# An antibody Fv against a Tlde1 domain-containing protein

The binder covers a highly charged surface of a Tlde1 domain-containing protein from *Humidesulfovibrio mexicanus*: a long, glutamate-rich loop, a helical stretch and the C-terminal leucine. All structures and outcomes here are a structural model's predictions, plausible but untested by experiment.

Target sequence: METAGQRNYITTCVSADGRHAAASISTKPGAGGDEQPFNTENGRYMAFTVGADGSISGGNEVRGKVTPPQKDKYPPPSPAPKEPHLVYSQKSGELRSPDGNLMDKGHSGYEDYRDKPEFEDEKNRGVIPRGNYKVTEVIEDTSKDERRKRMGQHILRLEPADAETRQRLKEMNRDGFWIHNGESPRASQGCILTKETTRRRIPVGSILRVTL

Starting binder: VH: QVQLQQSDAELVKPGASVKISCKASGYTFTLYKLHWAKQKPEQGLEWIGYIFVESGGTKYNEKFKGKATLTADKSSSTAYMQLNSLTSEDSAVYFCKRGKPHHWGQGTTLTVSS VL: DIQMTQSPASLSVSVGETVTITCRASENIEDRLAWYQQKQGKSPQLLVYAASKLADGVPSRFSGSGSGTQYSLKINSLQSEDFGSYYCQHSYNSPLTFGGGTRLEIK

Co-folded model of the target and the binder:
């Protein structure tokens, strides 16, 4: 919310272990005590989680005519995930950061099999199967490769990240998953289609959880 | 190991309904489709449909729409097939089958009064 | 709907012979075909998937072949335990129709 002609003050705090942060926005200069971390009348606040690698996730905004937050209703500190992970929804195509923020809305699967979780076991046409994957490789420049130039730049290779996912892919006889460009209904036989700007935000080593 | 245990044989009167169960064990029930098939001794196998257990979504052979209804209970790892408005043509052995990799239940014999 | 025409409907053969069973699909099914064996009074069991891949534990005397619309199951040197019924099924699209079956009997 913007307040014309009014200064906004941001009060921040970080947990002693450095894994949780919160910020509040107020029209009053903040002098919060340890016992009242985020109590702003008609204000806005956001809560964040700091991962073990220093990554920041979360950021739930509360605005409008909100009752002042109580200490107990402030989101409790959650344990930092051992590894942050992205989430891709088979059905919606939404790709979300570890904090739940939408990064992109993509697609996976071929023509009439696209974005349909029930076809995850269909080799070369179904959506990428549910499981955990790791980004293991980036191909920065595909323009000199006739097979890959239509996939766009900065394409990401996915490999199964745990034994259950690896076993299920073997049972389905499926492999060869990437994150790349594509607009047509035929651009994916199981790879995830995203914008290039989205892919450039995903480092090698990232964990991707594919869900319904 | 993977097991699909079906309910016992049924003897029913024409016009009734029956609900055949298929209890799964040895794998994560929600990660697979569950299919159903009908077999009459002289007519071979017919595919009835499947349920995608995680979402509850179903797909039917058009021949069995209105005849069969597929459901699943995630908490008990059990799939069900209800057959309605039974006639002697519904007398058969009915199998449940997990999607890929394929595993079959032992079959449930349905006899409609004749 | 894709029709699966399986032949022959039955065979009488002796132990040690070689048998070929065929399935013709009314449309190209892109190798999305399984073969099942069913012994009398038992459930079907998977022999071959993806037209030519043997399921785990299936003896090497079984082999699947074919492409497009024509597929075959071959059984070399029949054993006494191979008698029973055989079915193909496509999984290209719904409905997932079966072939009519082949009854393999001892001569």

Binder residues are marked HC (heavy chain) or LC (light chain), numbered sequentially along each chain; unmarked residues belong to the target. Each trial is compared with the reference, the best design so far.

## The CDR1 loops and their neighbours

Which direction does predicted binding move with HC T28I and LC R32A? HC T28 grazes E164. LC R32 forms a salt bridge with E122 and a hydrogen bond to the K123 backbone, but lies against the like-charged R125.

Sharply downward, and the model cannot place the binder confidently. Isoleucine may suit the acidic E164 poorly, while alanine removes both attraction and repulsion. The starting design remains the reference.

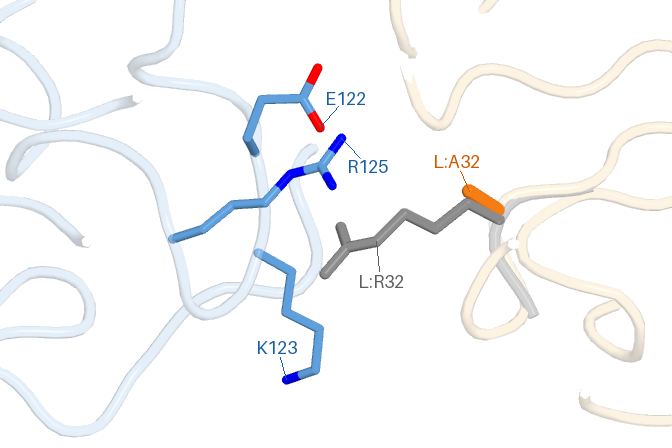
LC R32A overlaid on the reference pose near E122, K123 and R125, with the old side chain gray, the new one orange and target residues blue. The close-ups each come from a single predicted structure, whose polar contacts are dashed; the text counts only contacts that most of the models share.

Could HC F52Y and HC P101K weaken the interaction? HC F52 nestles against P117, E118 and L212, and HC P101 rests on E171.

Yes, the prediction is far weaker, with no reliable pose. The added hydroxyl may fit badly in a partly nonpolar patch, or lysine may disturb CDR-H3.

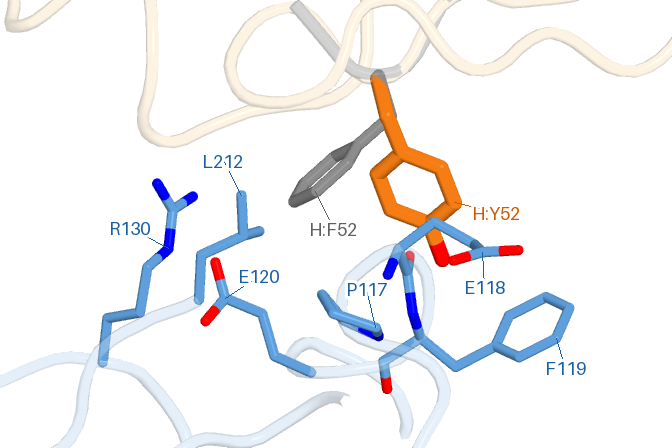
HC F52Y overlaid on the reference pose near P117, E118 and L212.

What verdict would you give HC K33S with LC Y92E? HC K33 lies along E118, hydrogen-bonds to its backbone and pairs with D121. The LC Y92 backbone bonds to R125.

Strongly unfavourable: predicted binding falls and the placement becomes uncertain. Serine cannot replace lysine's reach or charge at this acidic loop, a plausible cause, though the LC edit may contribute.

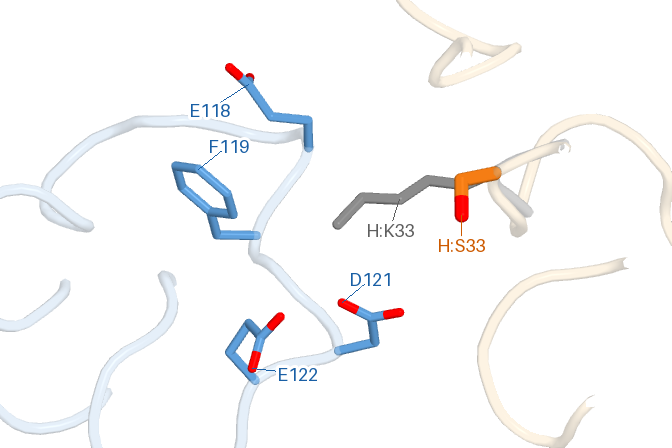
HC K33S overlaid on the reference pose near E118, D121 and E122.

Are HC L31F and LC S91D bad news for binding? HC L31 sits against E164 and R168, with backbone hydrogen bonds to R130 and R168. LC S91 brushes E122 and R125.

Yes, very bad news in the model, which finds no convincing pose. The ring may be too bulky for the leucine's space, and aspartate may be repelled by E122.

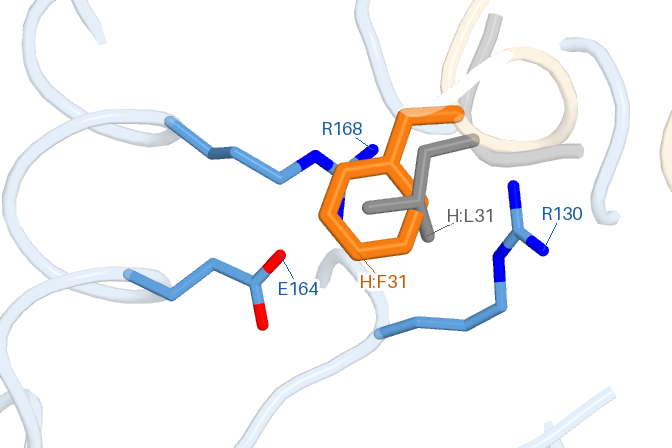
HC L31F overlaid on the reference pose near R130, E164 and R168.

Compared with the reference, does HC E54L with LC R32L improve binding? HC E54 forms a salt bridge with R130 and touches L212, while LC R32 meets E122, K123 and R125.

No, predicted binding declines steeply, leaving no trustworthy pose. Leucine cannot pair with R130, and both edits put nonpolar groups among charges. Either could be responsible.

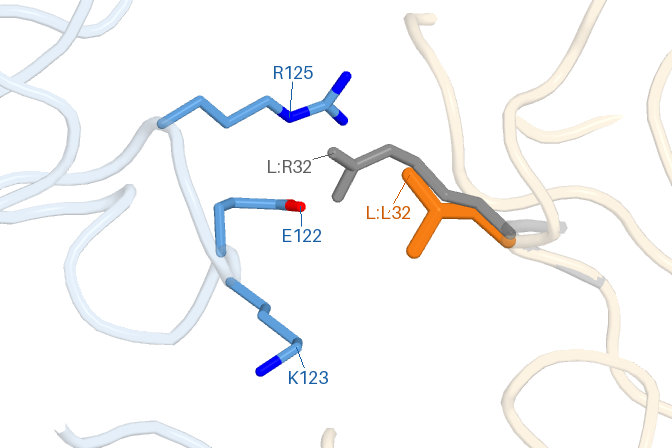
LC R32L overlaid on the reference pose near E122, K123 and R125.

Where does binding go with HC L31T and LC Y92R? HC L31 leans on E164 and R168, and both old residues bond to target arginines through their backbones.

Far downward in the prediction, with the pose unresolved. Threonine may fill too little of the leucine's space, and the new arginine may repel R125.

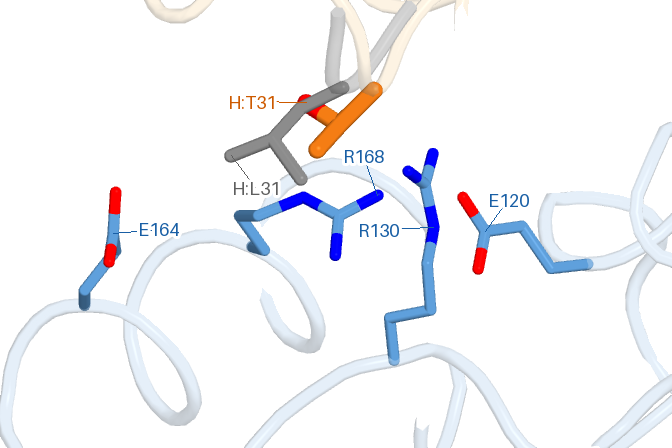
HC L31T overlaid on the reference pose near R130, E164 and R168.

Could HC Y32F and HC K33H weaken the interaction? HC Y32 hydrogen-bonds to E171, and HC K33 holds E118 and D121.

Yes, a large loss is predicted, and no pose is dependable. Phenylalanine lacks the hydroxyl, and the shorter, mostly neutral histidine is probably a poor partner for D121. The starting design is still the reference.

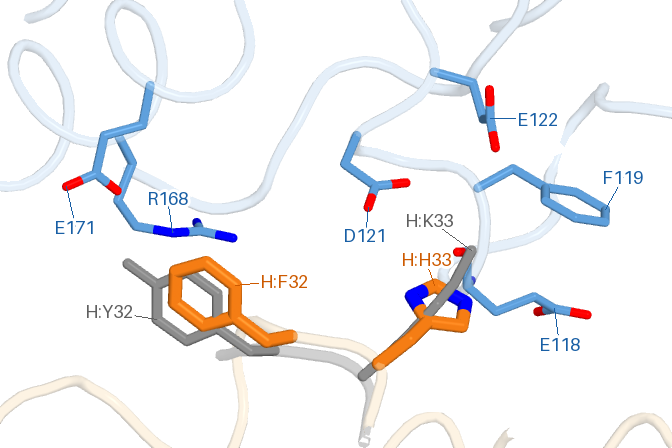
HC Y32F and HC K33H overlaid on the reference pose near E118, D121 and E171.

## The rim of the interface

What is the verdict on HC T28S with HC G57Y? HC T28 only skims E164, and HC G57 makes no lasting contact.

Favourable: predicted binding goes up. HC S28 hydrogen-bonds to E164, and HC Y57 settles against E118. Serine may orient its hydroxyl more freely than threonine, while tyrosine adds surface where glycine offers none. Their shares cannot be separated, and both enter the reference.

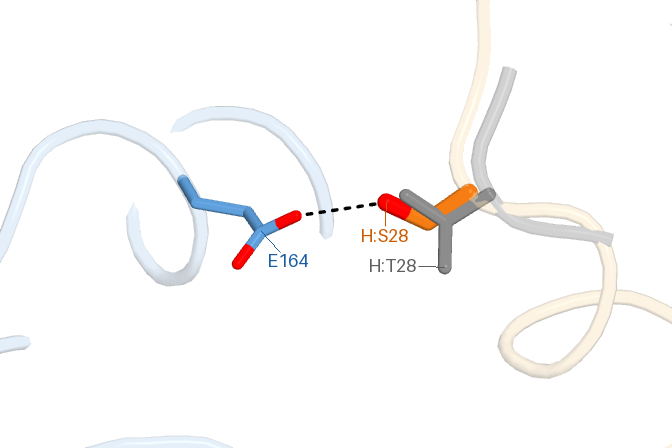
HC T28S beside E164.

Are HC S55L and LC R32E bad news for binding? HC S55 has no steady partner, while LC R32 bonds to E122 and K123 but crowds R125.

No, they are predicted to be good news. HC L55 covers P117 and L212, whereas LC E32 just brushes K123. Elsewhere, LC A50 now rests on N173 and LC Y92 on R125. Burying nonpolar surface and relieving repulsion may both help, and the E122 salt bridge appears dispensable here. Both edits are carried forward.

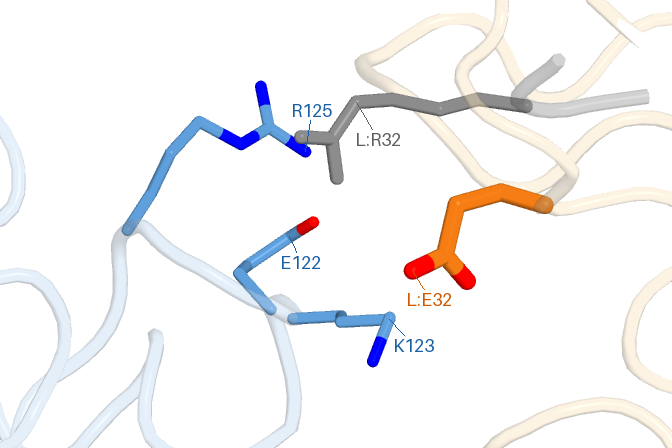
LC R32E near E122, K123 and R125.

Against this new reference, do HC T30K and LC A50L improve binding? The HC T30 backbone hydrogen-bonds to R130, and LC A50 touches N173.

No, predicted binding declines. HC K30 loses the hydrogen bond and scarcely reaches R130, perhaps because their charges repel. LC L50 still touches N173, gaining no new partner for its bulk. Neither edit is kept.

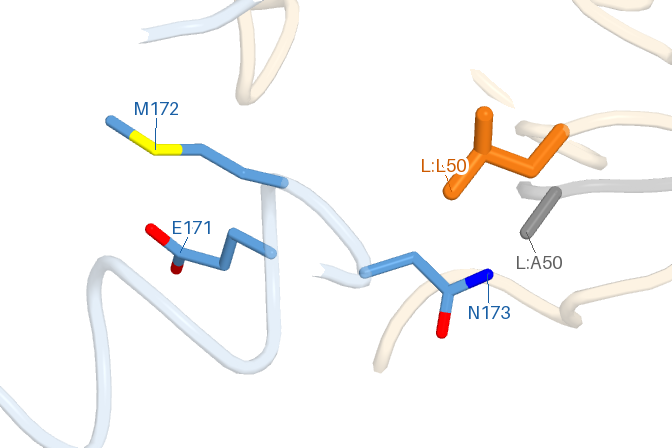
LC A50L near E171, M172 and N173.

## Around target E171 and L212

Which way does binding move with HC Y32R and HC Y50F? In the reference, HC Y32 lightly touches R168 and E171, and HC Y50 grazes E118 and F119.

Steeply downward, the model predicts. HC R32 gains a salt bridge with E171 but sits close to the positive R168, and HC F50 retains only faint contact with F119. The binder shifts, losing the hydrogen bonds from HC S28 to E164, HC T30 to R130 and HC L31 to R168. One new charge pair apparently cannot repay that disruption, and the reference stands.

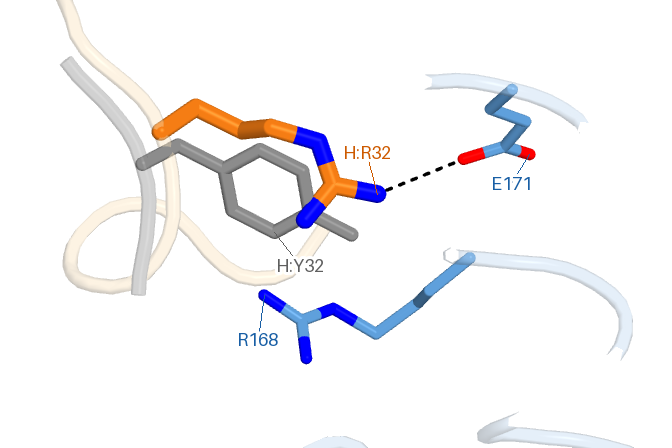
HC Y32R beside R168 and E171.

Could HC L55I and LC E32Q weaken the interaction? HC L55 spans P117 and L212, and LC E32 skims K123.

Yes, they likely weaken it. HC I55 keeps L212 but loses P117, suggesting that the position of the branch matters. LC Q32 brushes E122 and K123, without a negative charge to complement the nearby basic residues. Both edits are dropped.

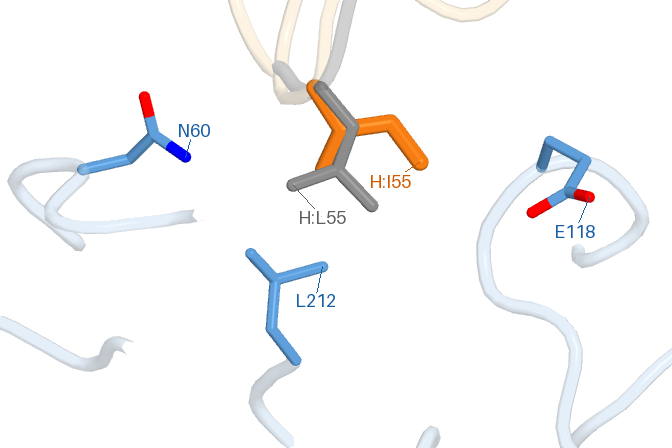
HC L55I near E118 and L212, with the old binder overlaid on the new pose.

How would you judge HC L55E with LC D56N? HC L55 lies on P117 and L212, and LC D56 makes slight contact with K170.

Very unfavourable: predicted binding drops and no clear pose emerges. Glutamate probably suits the nonpolar patch poorly, especially near E118, while asparagine gives up a charge that could attract K170.

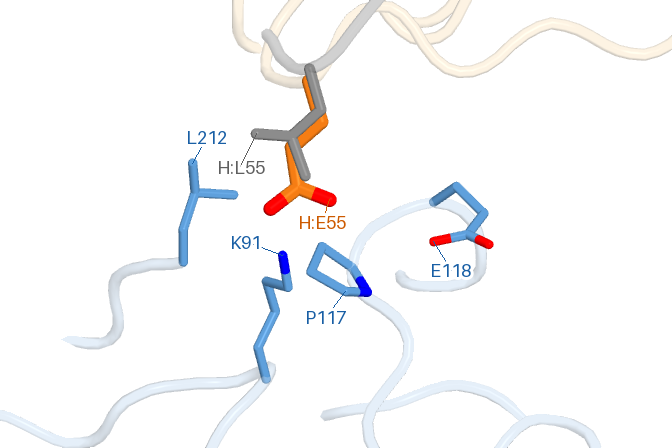
HC L55E overlaid on the reference pose near K91, P117, E118 and L212.

Are HC L55D and HC H102F bad news for binding? HC L55 again starts on P117 and L212, and HC H102 grazes E171.

Yes, the predicted loss is large and the placement unreliable. A second acid replacing this leucine suggests that the patch disfavours negative charge, although this trial alone cannot clear the phenylalanine. The reference is unchanged.

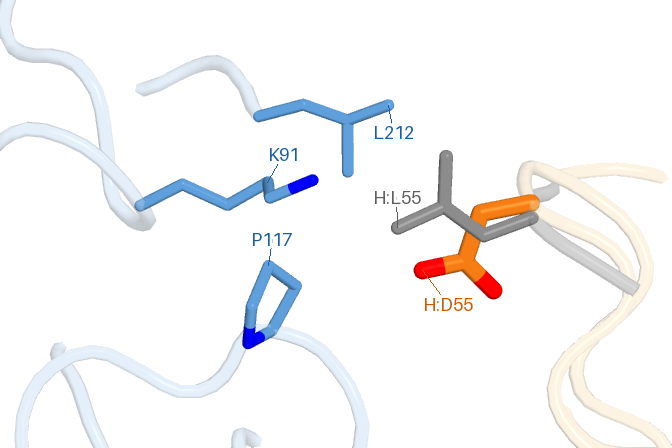
HC L55D overlaid on the reference pose near K91, P117 and L212.

Compared with the reference, do HC P101F and HC H102F improve binding? HC P101 now has no stable contact, and HC H102 only just meets E171.

Yes, predicted binding improves, and both edits are kept. HC F102 rests against E171 and HC F101 touches it lightly, so the rings may cover the nonpolar part of that side chain. Neither is tested alone, but HC H102F is tolerated here, which points to HC L55D as the likelier problem in the previous trial.

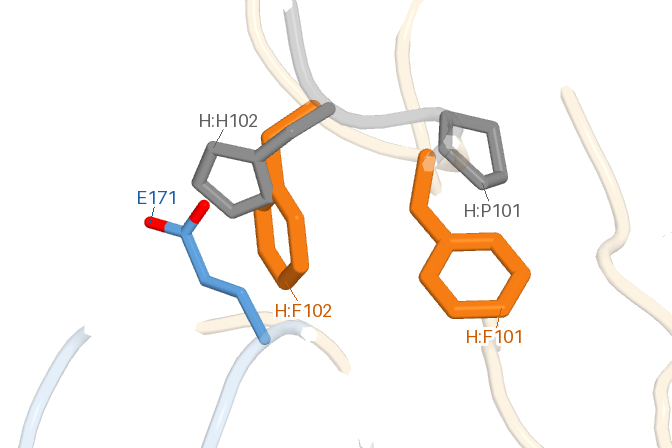
HC P101F and HC H102F beside E171.

## What the target asks of a binder

The best design carries HC T28S, HC S55L, HC G57Y, HC P101F, HC H102F and LC R32E. It has a confidently modelled interface and is predicted to bind far better than the starting design.

Final binder: VH: QVQLQQSDAELVKPGASVKISCKASGYSFTLYKLHWAKQKPEQGLEWIGYIFVELGYTKYNEKFKGKATLTADKSSSTAYMQLNSLTSEDSAVYFCKRGKFFHWGQGTTLTVSS VL: DIQMTQSPASLSVSVGETVTITCRASENIEDELAWYQQKQGKSPQLLVYAASKLADGVPSRFSGSGSGTQYSLKINSLQSEDFGSYYCQHSYNSPLTFGGGTRLEIK

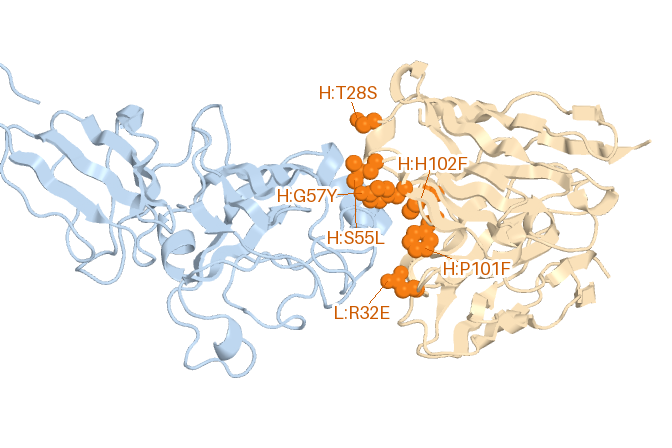
The final complex, with the target pale blue, the binder pale orange and the side chains that differ from the start as orange spheres.

The predictions favour complementary charges across this surface. In the final model, HC K33 pairs with D121, HC E54 with R130, HC K100 with E122, HC R98 with E171 and LC D56 with K170. Hydrogen bonds run from a small hydroxyl at HC S28 to E164, from LC K53 to N173, and from the backbones of HC T30, HC L31 and LC Y92 to R130, R168 and R125, respectively.

Between these polar contacts, the predictions favour close-fitting nonpolar and aromatic side chains: HC F52 and HC L55 over the P117 and L212 patch, HC Y57 on E118, HC L31 and HC Y32 against R168, and HC F102 on E171. Near K123 and R125, they lean towards glutamate at LC position 32.

They disfavour acids or isoleucine at HC position 55, added positive charge beside the target's arginines, and replacements for HC L31, HC K33 or HC E54. Because every trial pairs two edits, these preferences for single positions remain inferences.